Target: putative tellurite resistance protein from Caudoviricetes (the sequence may be one domain of it): MFNLFKKKARNAAAEVKKFERKDLMEATVGIAVLIMWADGNAEDSERDKIAKVLANNPALAAFGPEVQSTFNRFDSLCKESGFMLAKVSIMREIQDVKGDPREMEDVLVTGLTVALADGELEEPEEKILRQVATAFGLRIDDYL

Binder: starting nanobody, 112 residues, numbered sequentially along the chain: EVQLVESGGGLVQAGGSLRLSCVASGIDVSKRVMAWYRQPPGNERDWVATIIRKIKYYADSVKGRFTVSRDNAKNTLYLQMNSLEPEDTATYYCWDLANDIWGQGTLVTVSS

In silico complex, binder last:
Amino acid sequence: MFNLFKKKARNAAAEVKKFERKDLMEATVGIAVLIMWADGNAEDSERDKIAKVLANNPALAAFGPEVQSTFNRFDSLCKESGFMLAKVSIMREIQDVKGDPREMEDVLVTGLTVALADGELEEPEEKILRQVATAFGLRIDDYL
Amino acid sequence: EVQLVESGGGLVQAGGSLRLSCVASGIDVSKRVMAWYRQPPGNERDWVATIIRKIKYYADSVKGRFTVSRDNAKNTLYLQMNSLEPEDTATYYCWDLANDIWGQGTLVTVSS
């Protein structure tokens, strides 16, 4: 788990891993947006909460404005194309971390943390988490 | 009203063990992201452990020695601390992510 719960200073080592971290950044933002849209709607209060969770993730700090632009791109895709078509595209982005067990777990646990940010895991959010876990070859029940 | 109440702190010799408890009211511990933090004397609050459903994460300094767990029937979060070191001396707090609420803390003192 990237240090969602620990304060960290940014350092030069993060830039050495840019390509792997870009895939991780996109997958992390992607699952957060899917969770946000899980019931077919995204409220502004939920957008603010999810933006806060993402902003406090130190693994994403190296990307600066790219985190927000990726969030906006996926959010607009959900709004403009409809959630079901957007989900197919965003799920492909999420699967770019497939094959890296630490990154796959970080993405899945970030999604679970976002879903629990207001205290309860809703059925549509659980369905998305289950689909991502299945795509990663993981059993969601090991995490629930 | 949500409340978190830590207990179980005390004085223990190095190498010893303690189990901290965090009794929650107003929330269901089983449905929350919850964490333990500690504040050493004169220092900032440090993250210790987090539990997210079945997933548990630990700071490197406590990994292998501390275990976070919960008893859903008692609505209680636990921190089992083994092989305690003087560096573990701190006030320990439990935290609920969703409400951003802390307990009052319980002091752990590890003597040489």
């Amino acid at each position: 788990m990237f240090n969602l719960f620990k304060k960290k200073a940014r350092n030069a080592a993060a830039e050495v891993k840019k390509f792997e971290r870009k895939d991780l950044m996109e997958a992390t933002v992607g699952i957060a947006v899917l969770i946000m849209w899980a019931d077919g709607n995204a409220e502004d209060s939920e957008r603010d909460k999810i933006a806060k969770v993402l902003a406090n993730n130190p693994a994403l700090a190296a990307f600066g404005p790219e985190v927000q632009s990726t969030f906006n791109r996926f959010d607009s895709l959900c709004k403009e194309s409809g959630f079901m078509l957007a989900k197919v595209s965003i799920m492909r982005e999420i699967q770019d971390v497939k094959g890296d067990p630490r990154e796959m777990e970080d993405v899945l646990v970030t999604g679970l943390t976002v879903a629990l940010a207001d205290g309860e895991l809703e059925e549509p959010e659980e369905k998305i988490l289950r689909q991502v876990a299945t795509a990663f070859g993981l059993r969601i029940d090991d995490y629930l | 009203e949500v409340q978190l109440v830590e207990s179980g702190g005390g004085l223990v010799q190095a190498g010893g063990s303690l189990r901290l408890s965090c009794v929650a009211s107003g929330i269901d511990v089983s449905k929350r992201v919850m964490a333990w933090y500690r504040q050493p004397p004169g220092n900032e609050r440090d993250w210790v452990a987090t539990i997210i459903r079945k997933i548990k994460y630990y700071a490197d300094s406590v990994k292998g020695r501390f275990t976070v767990s919960r008893d859903n029937a008692k609505n209680t979060l636990y921190l089992q601390m083994n092989s305690l070191e003087p560096e573990d001396t701190a006030t320990y707090y439990c935290w609920d992510l969703a409400n951003d609420i802390w307990g009052q803390g319980t002091l752990v003192t590890v003597s040489s």

The structures and outcomes reported here were computed, not measured; the effect of each change was judged by comparing how a structure prediction model rated the interfaces.

## R32D, T50V, Y57K and A98Y

The first design combined four changes: R32D in CDR1, T50V and Y57K in CDR2, and A98Y in CDR3. Together they were predicted to impair binding severely, and the starting nanobody remained the running best. In that parent, the binder's R32 packed against the target's G119, T50 against F5, Y57 against V109 and A98 against D118. The model could not place the changed design reliably, so its new contacts could not be read. One plausible contribution was charge: R32D put an acidic side chain near the target's D118 and E120, where repulsion would be expected. The four changes were never separated, however, and the share of each in the loss is unknown.

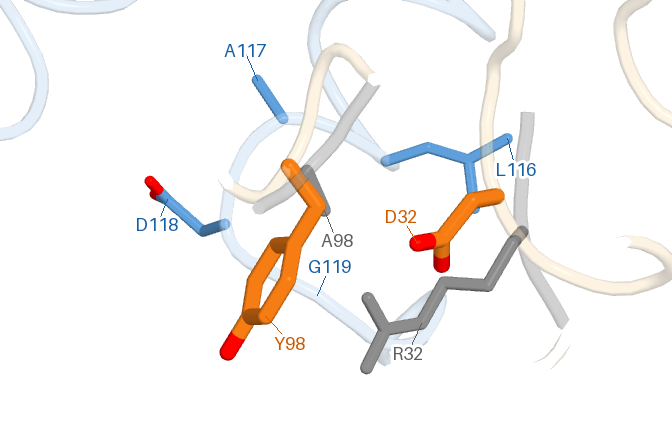
Close-up of R32D and A98Y, with the old side chains in gray, the new ones in orange and the target's L116, A117, D118 and G119 in blue. These views use one predicted model apiece and draw its polar contacts as dashes; the text follows the consensus of the predictions, so the two can differ.

## I55V and Y58M

The next design carried two CDR2 changes, I55V and Y58M. Computed binding went up, and both were carried forward into a new running best. The binder's I55 had packed against V109 and Y143, two helical residues of the target, and V55 kept both contacts. Residue 58 had no lasting contact with the target either as tyrosine or as methionine. The contacts therefore did not explain the gain, nor did they show which change produced it. What they did show was that the smaller valine still served as an apolar partner for V109 and Y143.

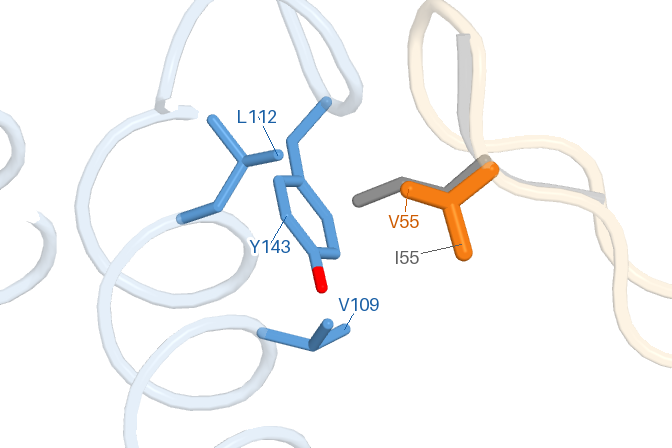
Close-up of I55V beside the target's V109, L112 and Y143.

## L97H

A single CDR3 change, L97H, was made to the running best. It was predicted to be deleterious, and L97 was retained. The leucine had touched the target's T113 and A117 only lightly. Histidine packed against F5 and A117, but the binder also settled into a somewhat different pose. More contact at this position thus did not mean better predicted binding. A likely reason is polarity: histidine is a poorer match than leucine for an apolar surface such as A117. Because the whole pose moved, the effect could not be assigned to the side chain's own contacts alone.

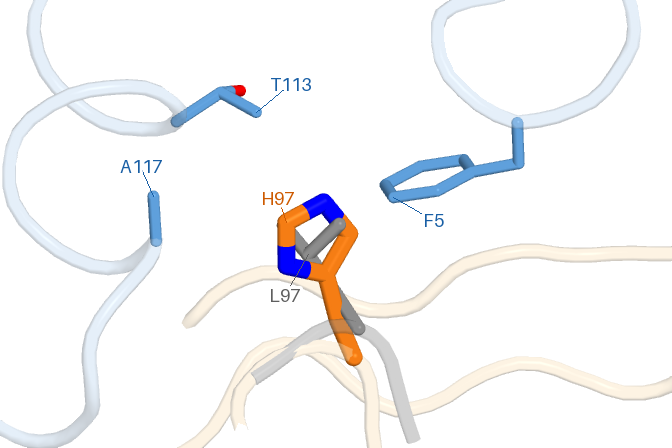
Close-up of L97H beside the target's F5, T113 and A117.

## R32E and Y57I

This design paired R32E in CDR1 with Y57I in CDR2. The pair was predicted to impair binding, and the running best was unchanged. The binder's R32 had packed on the target's G119; E32 made only slight contact there. The neighboring K31 also lost its packing against the target's E120. At position 57, isoleucine left V109 and packed on F2 instead, while the binder's R53 gained a contact with L116. These gains did not offset the predicted loss. The acidic E32 probably suited the loop containing D118 and E120 less well than arginine had, although the contribution of Y57I was not isolated.

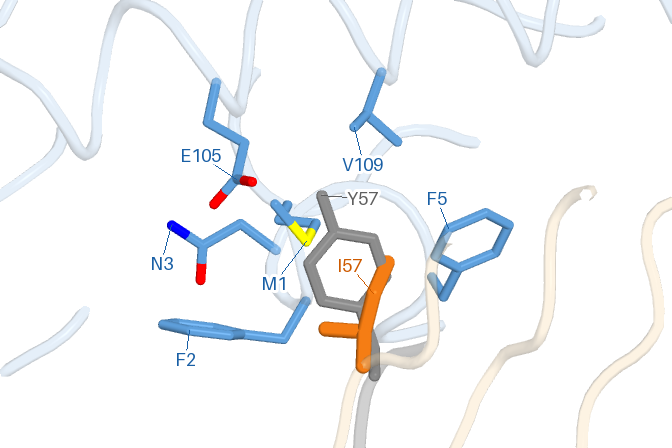
Close-up of Y57I beside the target's M1, F2, N3, F5, E105 and V109.

## R53L

R53L, in CDR2, was tested alone. It was predicted to be beneficial and was carried forward. The binder's R53 had packed only against L144, near the end of the target chain. L53 kept that contact and added L112 and L116 from a target helix, while the binder's V33 gained packing on T113. The improvement is most simply attributed to polarity: an uncharged, apolar side chain suits a surface formed by three leucines better than a charged arginine does. As this was the only change, the predicted gain belonged to position 53, including any effect it had on its neighbors.

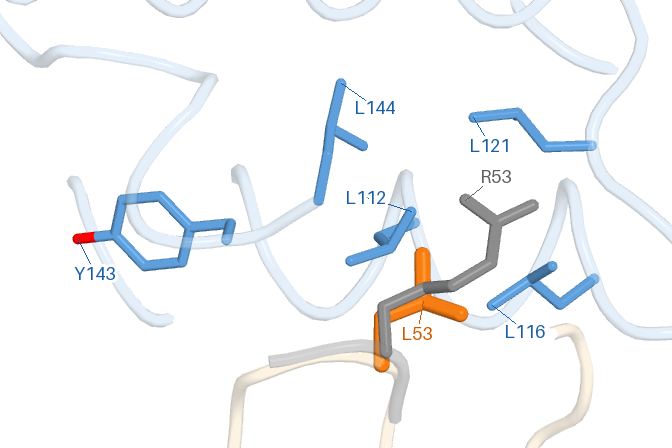
Close-up of R53L beside the target's L112, L116, L121, Y143 and L144.

## T50N, Y57Q, N99K and D100E

Four changes were then made together: T50N and Y57Q in CDR2, and N99K and D100E in CDR3. Computed binding rose again, and all four entered the running best. The clearest new contact came from the binder's E100, which formed a salt bridge with the target's K49; D100 had made no lasting contact. The longer glutamate may simply have reached the lysine more easily. Q57, by contrast, largely gave up the packing of Y57 on V109, so that contact was evidently not essential in this combination. Residues 50 and 99 had no stable target contact before or after. The contacts pointed to E100, but this design alone did not prove that it caused the gain.

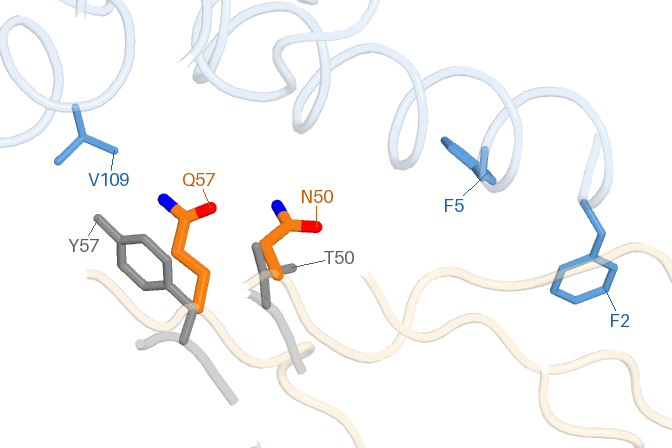
Close-up of T50N and Y57Q beside the target's F2, F5 and V109.

## E100Y

The next design changed only the new glutamate, as E100Y. It was predicted to be damaging, so E100 was kept. The binder's E100 had been joined to the target's K49 by a salt bridge. Y100 made no such link and only grazed K49 and K52. The probable reason is charge: neutral tyrosine cannot replace the attraction between a carboxylate and a lysine. Since nothing else was altered, this comparison gave direct computational support for an acidic residue over tyrosine at position 100.

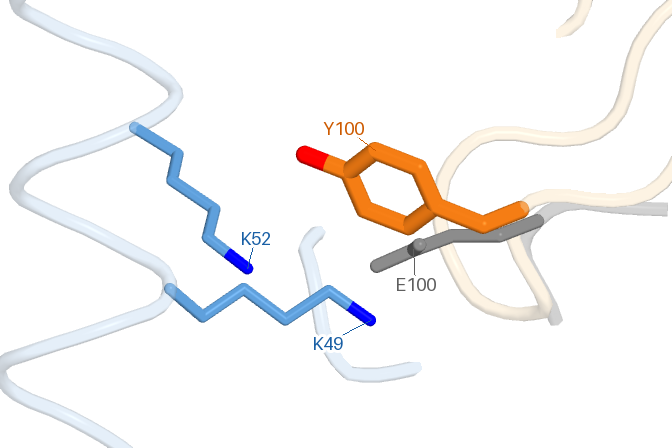
Close-up of E100Y beside the target's K49 and K52.

## V33I, L53G, L97F and E100D

This design combined V33I in CDR1, L53G in CDR2, and L97F and E100D in CDR3. The set was predicted to impair binding, and none of it was carried forward. Some contacts were gained: I33 packed on the target's T113 as well as L116, F97 reached F5 while keeping A117, and the binder's R32 formed a hydrogen bond to the backbone of G119. The losses were broader. G53 no longer packed on L112, L116 and L144, D100 lost the salt bridge to K49, K31 left E120, and the backbone of A98 lost its hydrogen bond to K49. Removing the apolar side chain at position 53 probably contributed, but the four effects could not be separated.

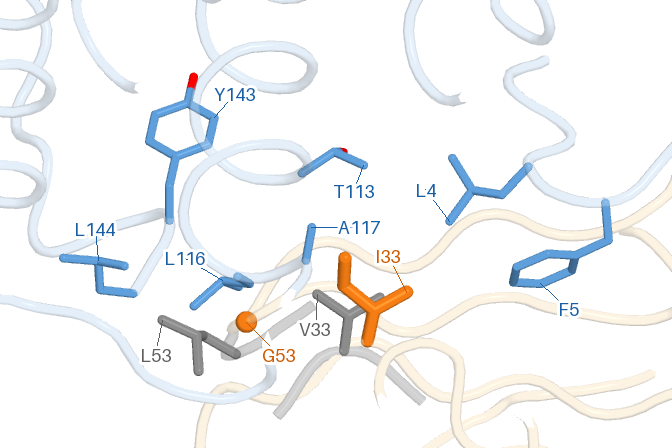
Close-up of V33I and L53G beside the target's L4, F5, T113, L116, A117, Y143 and L144.

## L53I and K54R

Two conservative CDR2 changes, L53I and K54R, were tested together. They were predicted to be neutral overall, and the running best kept L53 and K54. I53 packed on the same target leucines as before: L112, L116 and L144. R54 likewise preserved every contact of K54, namely hydrogen bonds to the backbone of D141 and L144, packing on D142, Y143 and L144, and a backbone-to-backbone hydrogen bond with Y143. The result is consistent with the character of each side chain being maintained, apolar at 53 and positively charged at 54. Small opposing effects could still have canceled.

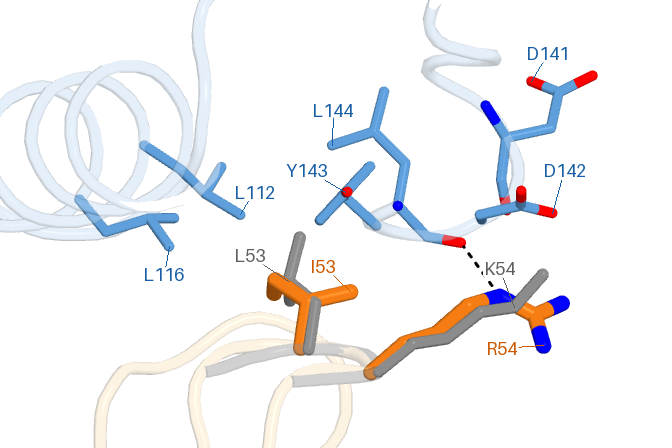
Close-up of L53I and K54R beside the target's L112, L116, D141, D142, Y143 and L144.

## A98S

A98S, in CDR3, was made alone. Computed binding went down, and alanine was retained. The binder's A98 had packed on the target's D118, while its backbone formed a hydrogen bond to K49. S98 kept both interactions. The listed contacts therefore offered no explanation for the loss. The safe reading is narrow: even a small polar addition at this position was predicted to be unfavorable, for reasons the contacts did not reveal.

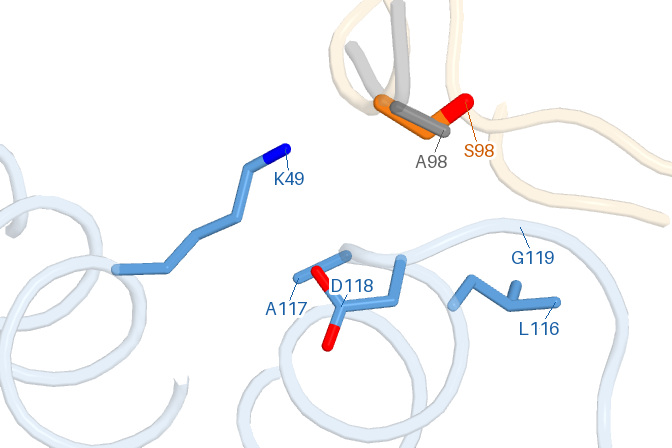
Close-up of A98S beside the target's K49, L116, A117, D118 and G119.

## L53R, Q57L, M58Y and E100D

This design brought together L53R, Q57L and M58Y in CDR2 with E100D in CDR3. It was predicted to be deleterious, and the running best stood. R53 still packed on the target's L116 and L144 but lost L112. L57 touched V109 as lightly as Q57 had, and Y58 made only a slight contact with M1. D100 formed a salt bridge with K52 in place of K49. Elsewhere, the binder's K31 lost E120 and K54 lost D142. Returning a charged arginine to the leucine-rich surface probably counted against the design, in line with the earlier R53L result, but the other three changes may also have contributed.

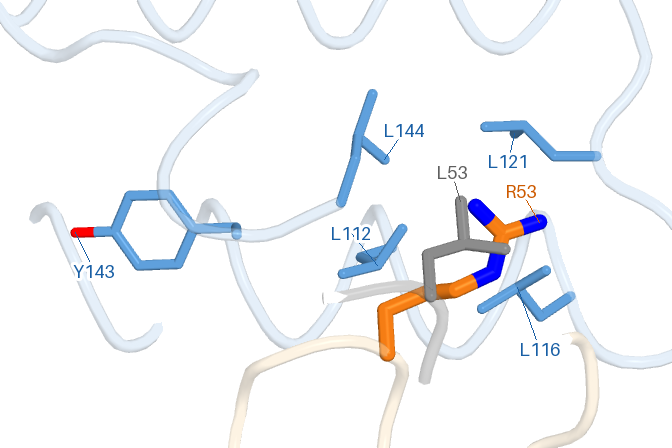
Close-up of L53R beside the target's L112, L116, L121, Y143 and L144.

## V33F and I52M

V33F in CDR1 was combined with I52M in CDR2. The pair was predicted to improve binding and became part of the running best. The binder's V33 had packed only on the target's L116; F33 packed on T113 as well. I52 had packed on L112, whereas M52 covered L112, T113 and L116. L53 gave up its contact with L116, so the larger neighbors seem to have taken over part of that surface. The probable benefit was greater apolar coverage of the helix. Neither change was tested alone, and the gain belongs to the pair.

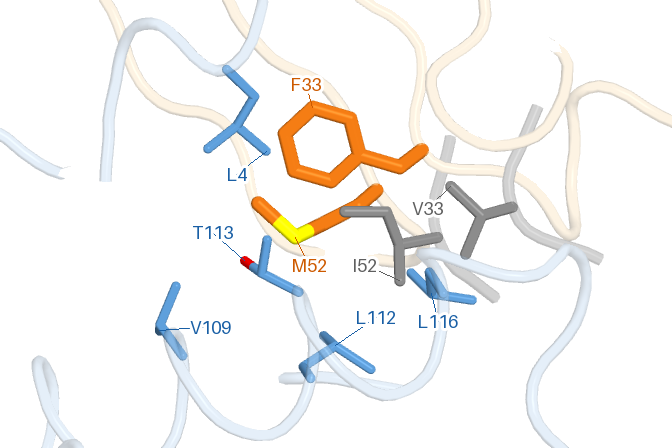
Close-up of V33F and I52M beside the target's L4, V109, L112, T113 and L116.

## K31V, F33T, L53M and K54F

Four changes followed: K31V and F33T in CDR1, and L53M and K54F in CDR2. Together they were predicted to be severely damaging, and all were left out. In the running best, the binder's K31 packed on E120, F33 on T113 and L116, and L53 on L144. K54 made a hydrogen bond to the backbone of D141, packed on D142, Y143 and L144, and shared a backbone-to-backbone hydrogen bond with Y143. No dependable pose was predicted for the changed design, so the fate of these contacts is unknown. Loss of two positive charges facing an acidic part of the target is one plausible factor, but no single change could be blamed.

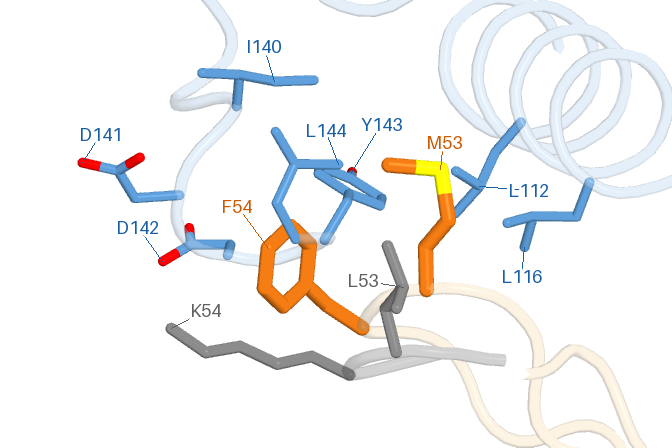
Close-up of L53M and K54F, with the variant laid onto the earlier design's pose, beside the target's L112, L116, I140, D141, D142, Y143 and L144.

## L97M and A98L

Two neighboring CDR3 residues were changed, as L97M and A98L. The pair was predicted to impair binding greatly, and the running best was unchanged. The binder shifted on the target. M97 packed on N56 instead of A117, and L98 packed on A117 in place of D118, without the backbone hydrogen bond that A98 had made to K49. R32 lost G119, and E100 exchanged its salt bridge with K49 for one with K52. The bulkier L98 may not have fitted the original arrangement, although the effect of L97M was not separated.

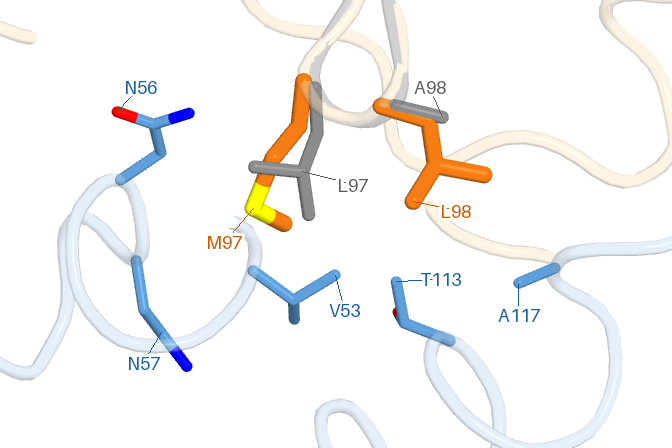
Close-up of L97M and A98L, with the old binder laid onto the new pose, beside the target's V53, N56, N57, T113 and A117.

## K54D

K54D, in CDR2, was tested alone. It was predicted to be highly deleterious, and K54 was kept. The lysine had made a hydrogen bond to the backbone of the target's D141, packed on D142, Y143 and L144, and shared a backbone-to-backbone hydrogen bond with Y143. With aspartate, the model gave no trustworthy placement. The likely reason is charge reversal: an acidic side chain would be repelled by D141 and D142, where lysine would be attracted.

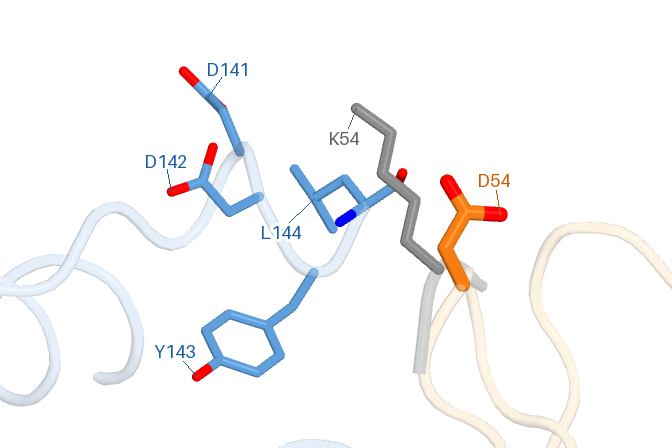
Close-up of K54D beside the target's D141, D142, Y143 and L144.

The running best after this last comparison was the design carrying V33F and I52M on top of the earlier accepted changes. Its predicted binding was far better than that of the starting nanobody.

Final design: EVQLVESGGGLVQAGGSLRLSCVASGIDVSKRFMAWYRQPPGNERDWVANIMLKVKQMADSVKGRFTVSRDNAKNTLYLQMNSLEPEDTATYYCWDLAKEIWGQGTLVTVSS

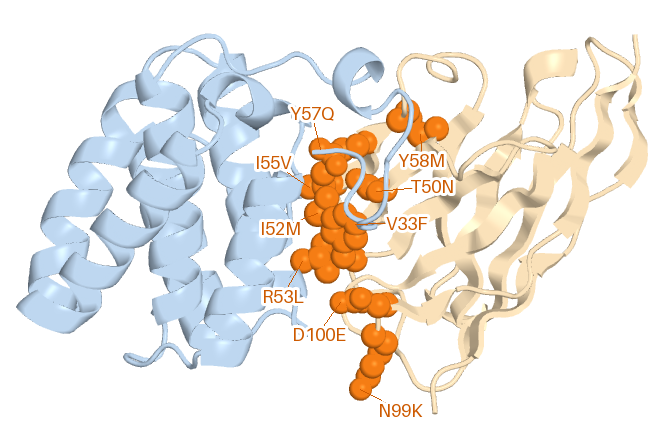
The whole final complex, with the target in pale blue, the binder in pale orange and the side chains that differ from the start as orange spheres.

## What this target wants from a binder

The predictions favored an apolar center with charged contacts around it. Binder positions 33, 52 and 53 faced the target's L112, T113, L116 and L144. Leucine at 53 was supported by a single change, and isoleucine was tolerated alongside K54R; glycine and arginine there appeared only in losing combinations. Phenylalanine at 33 and methionine at 52 were favored as a pair. Valine at 55 kept apolar contact with V109 and Y143.

Position 54 called for a positive charge beside D141 and D142: arginine was tolerated alongside L53I, whereas aspartate alone was strongly disfavored. Position 100 favored glutamate, which paired with K49; tyrosine alone was worse, and aspartate occurred only in losing combinations. At 31 and 32, lysine and arginine were the safer choices near E120 and G119, though their replacements were never tested alone.

In CDR3, the predictions favored leucine at 97 and alanine at 98. Histidine at 97 and serine at 98 were each unfavorable alone, and larger residues at 98 appeared only in strongly losing combinations. The main things to avoid were acidic side chains facing the target's acidic residues, loss of apolar packing at 53, and added bulk or polarity at 98.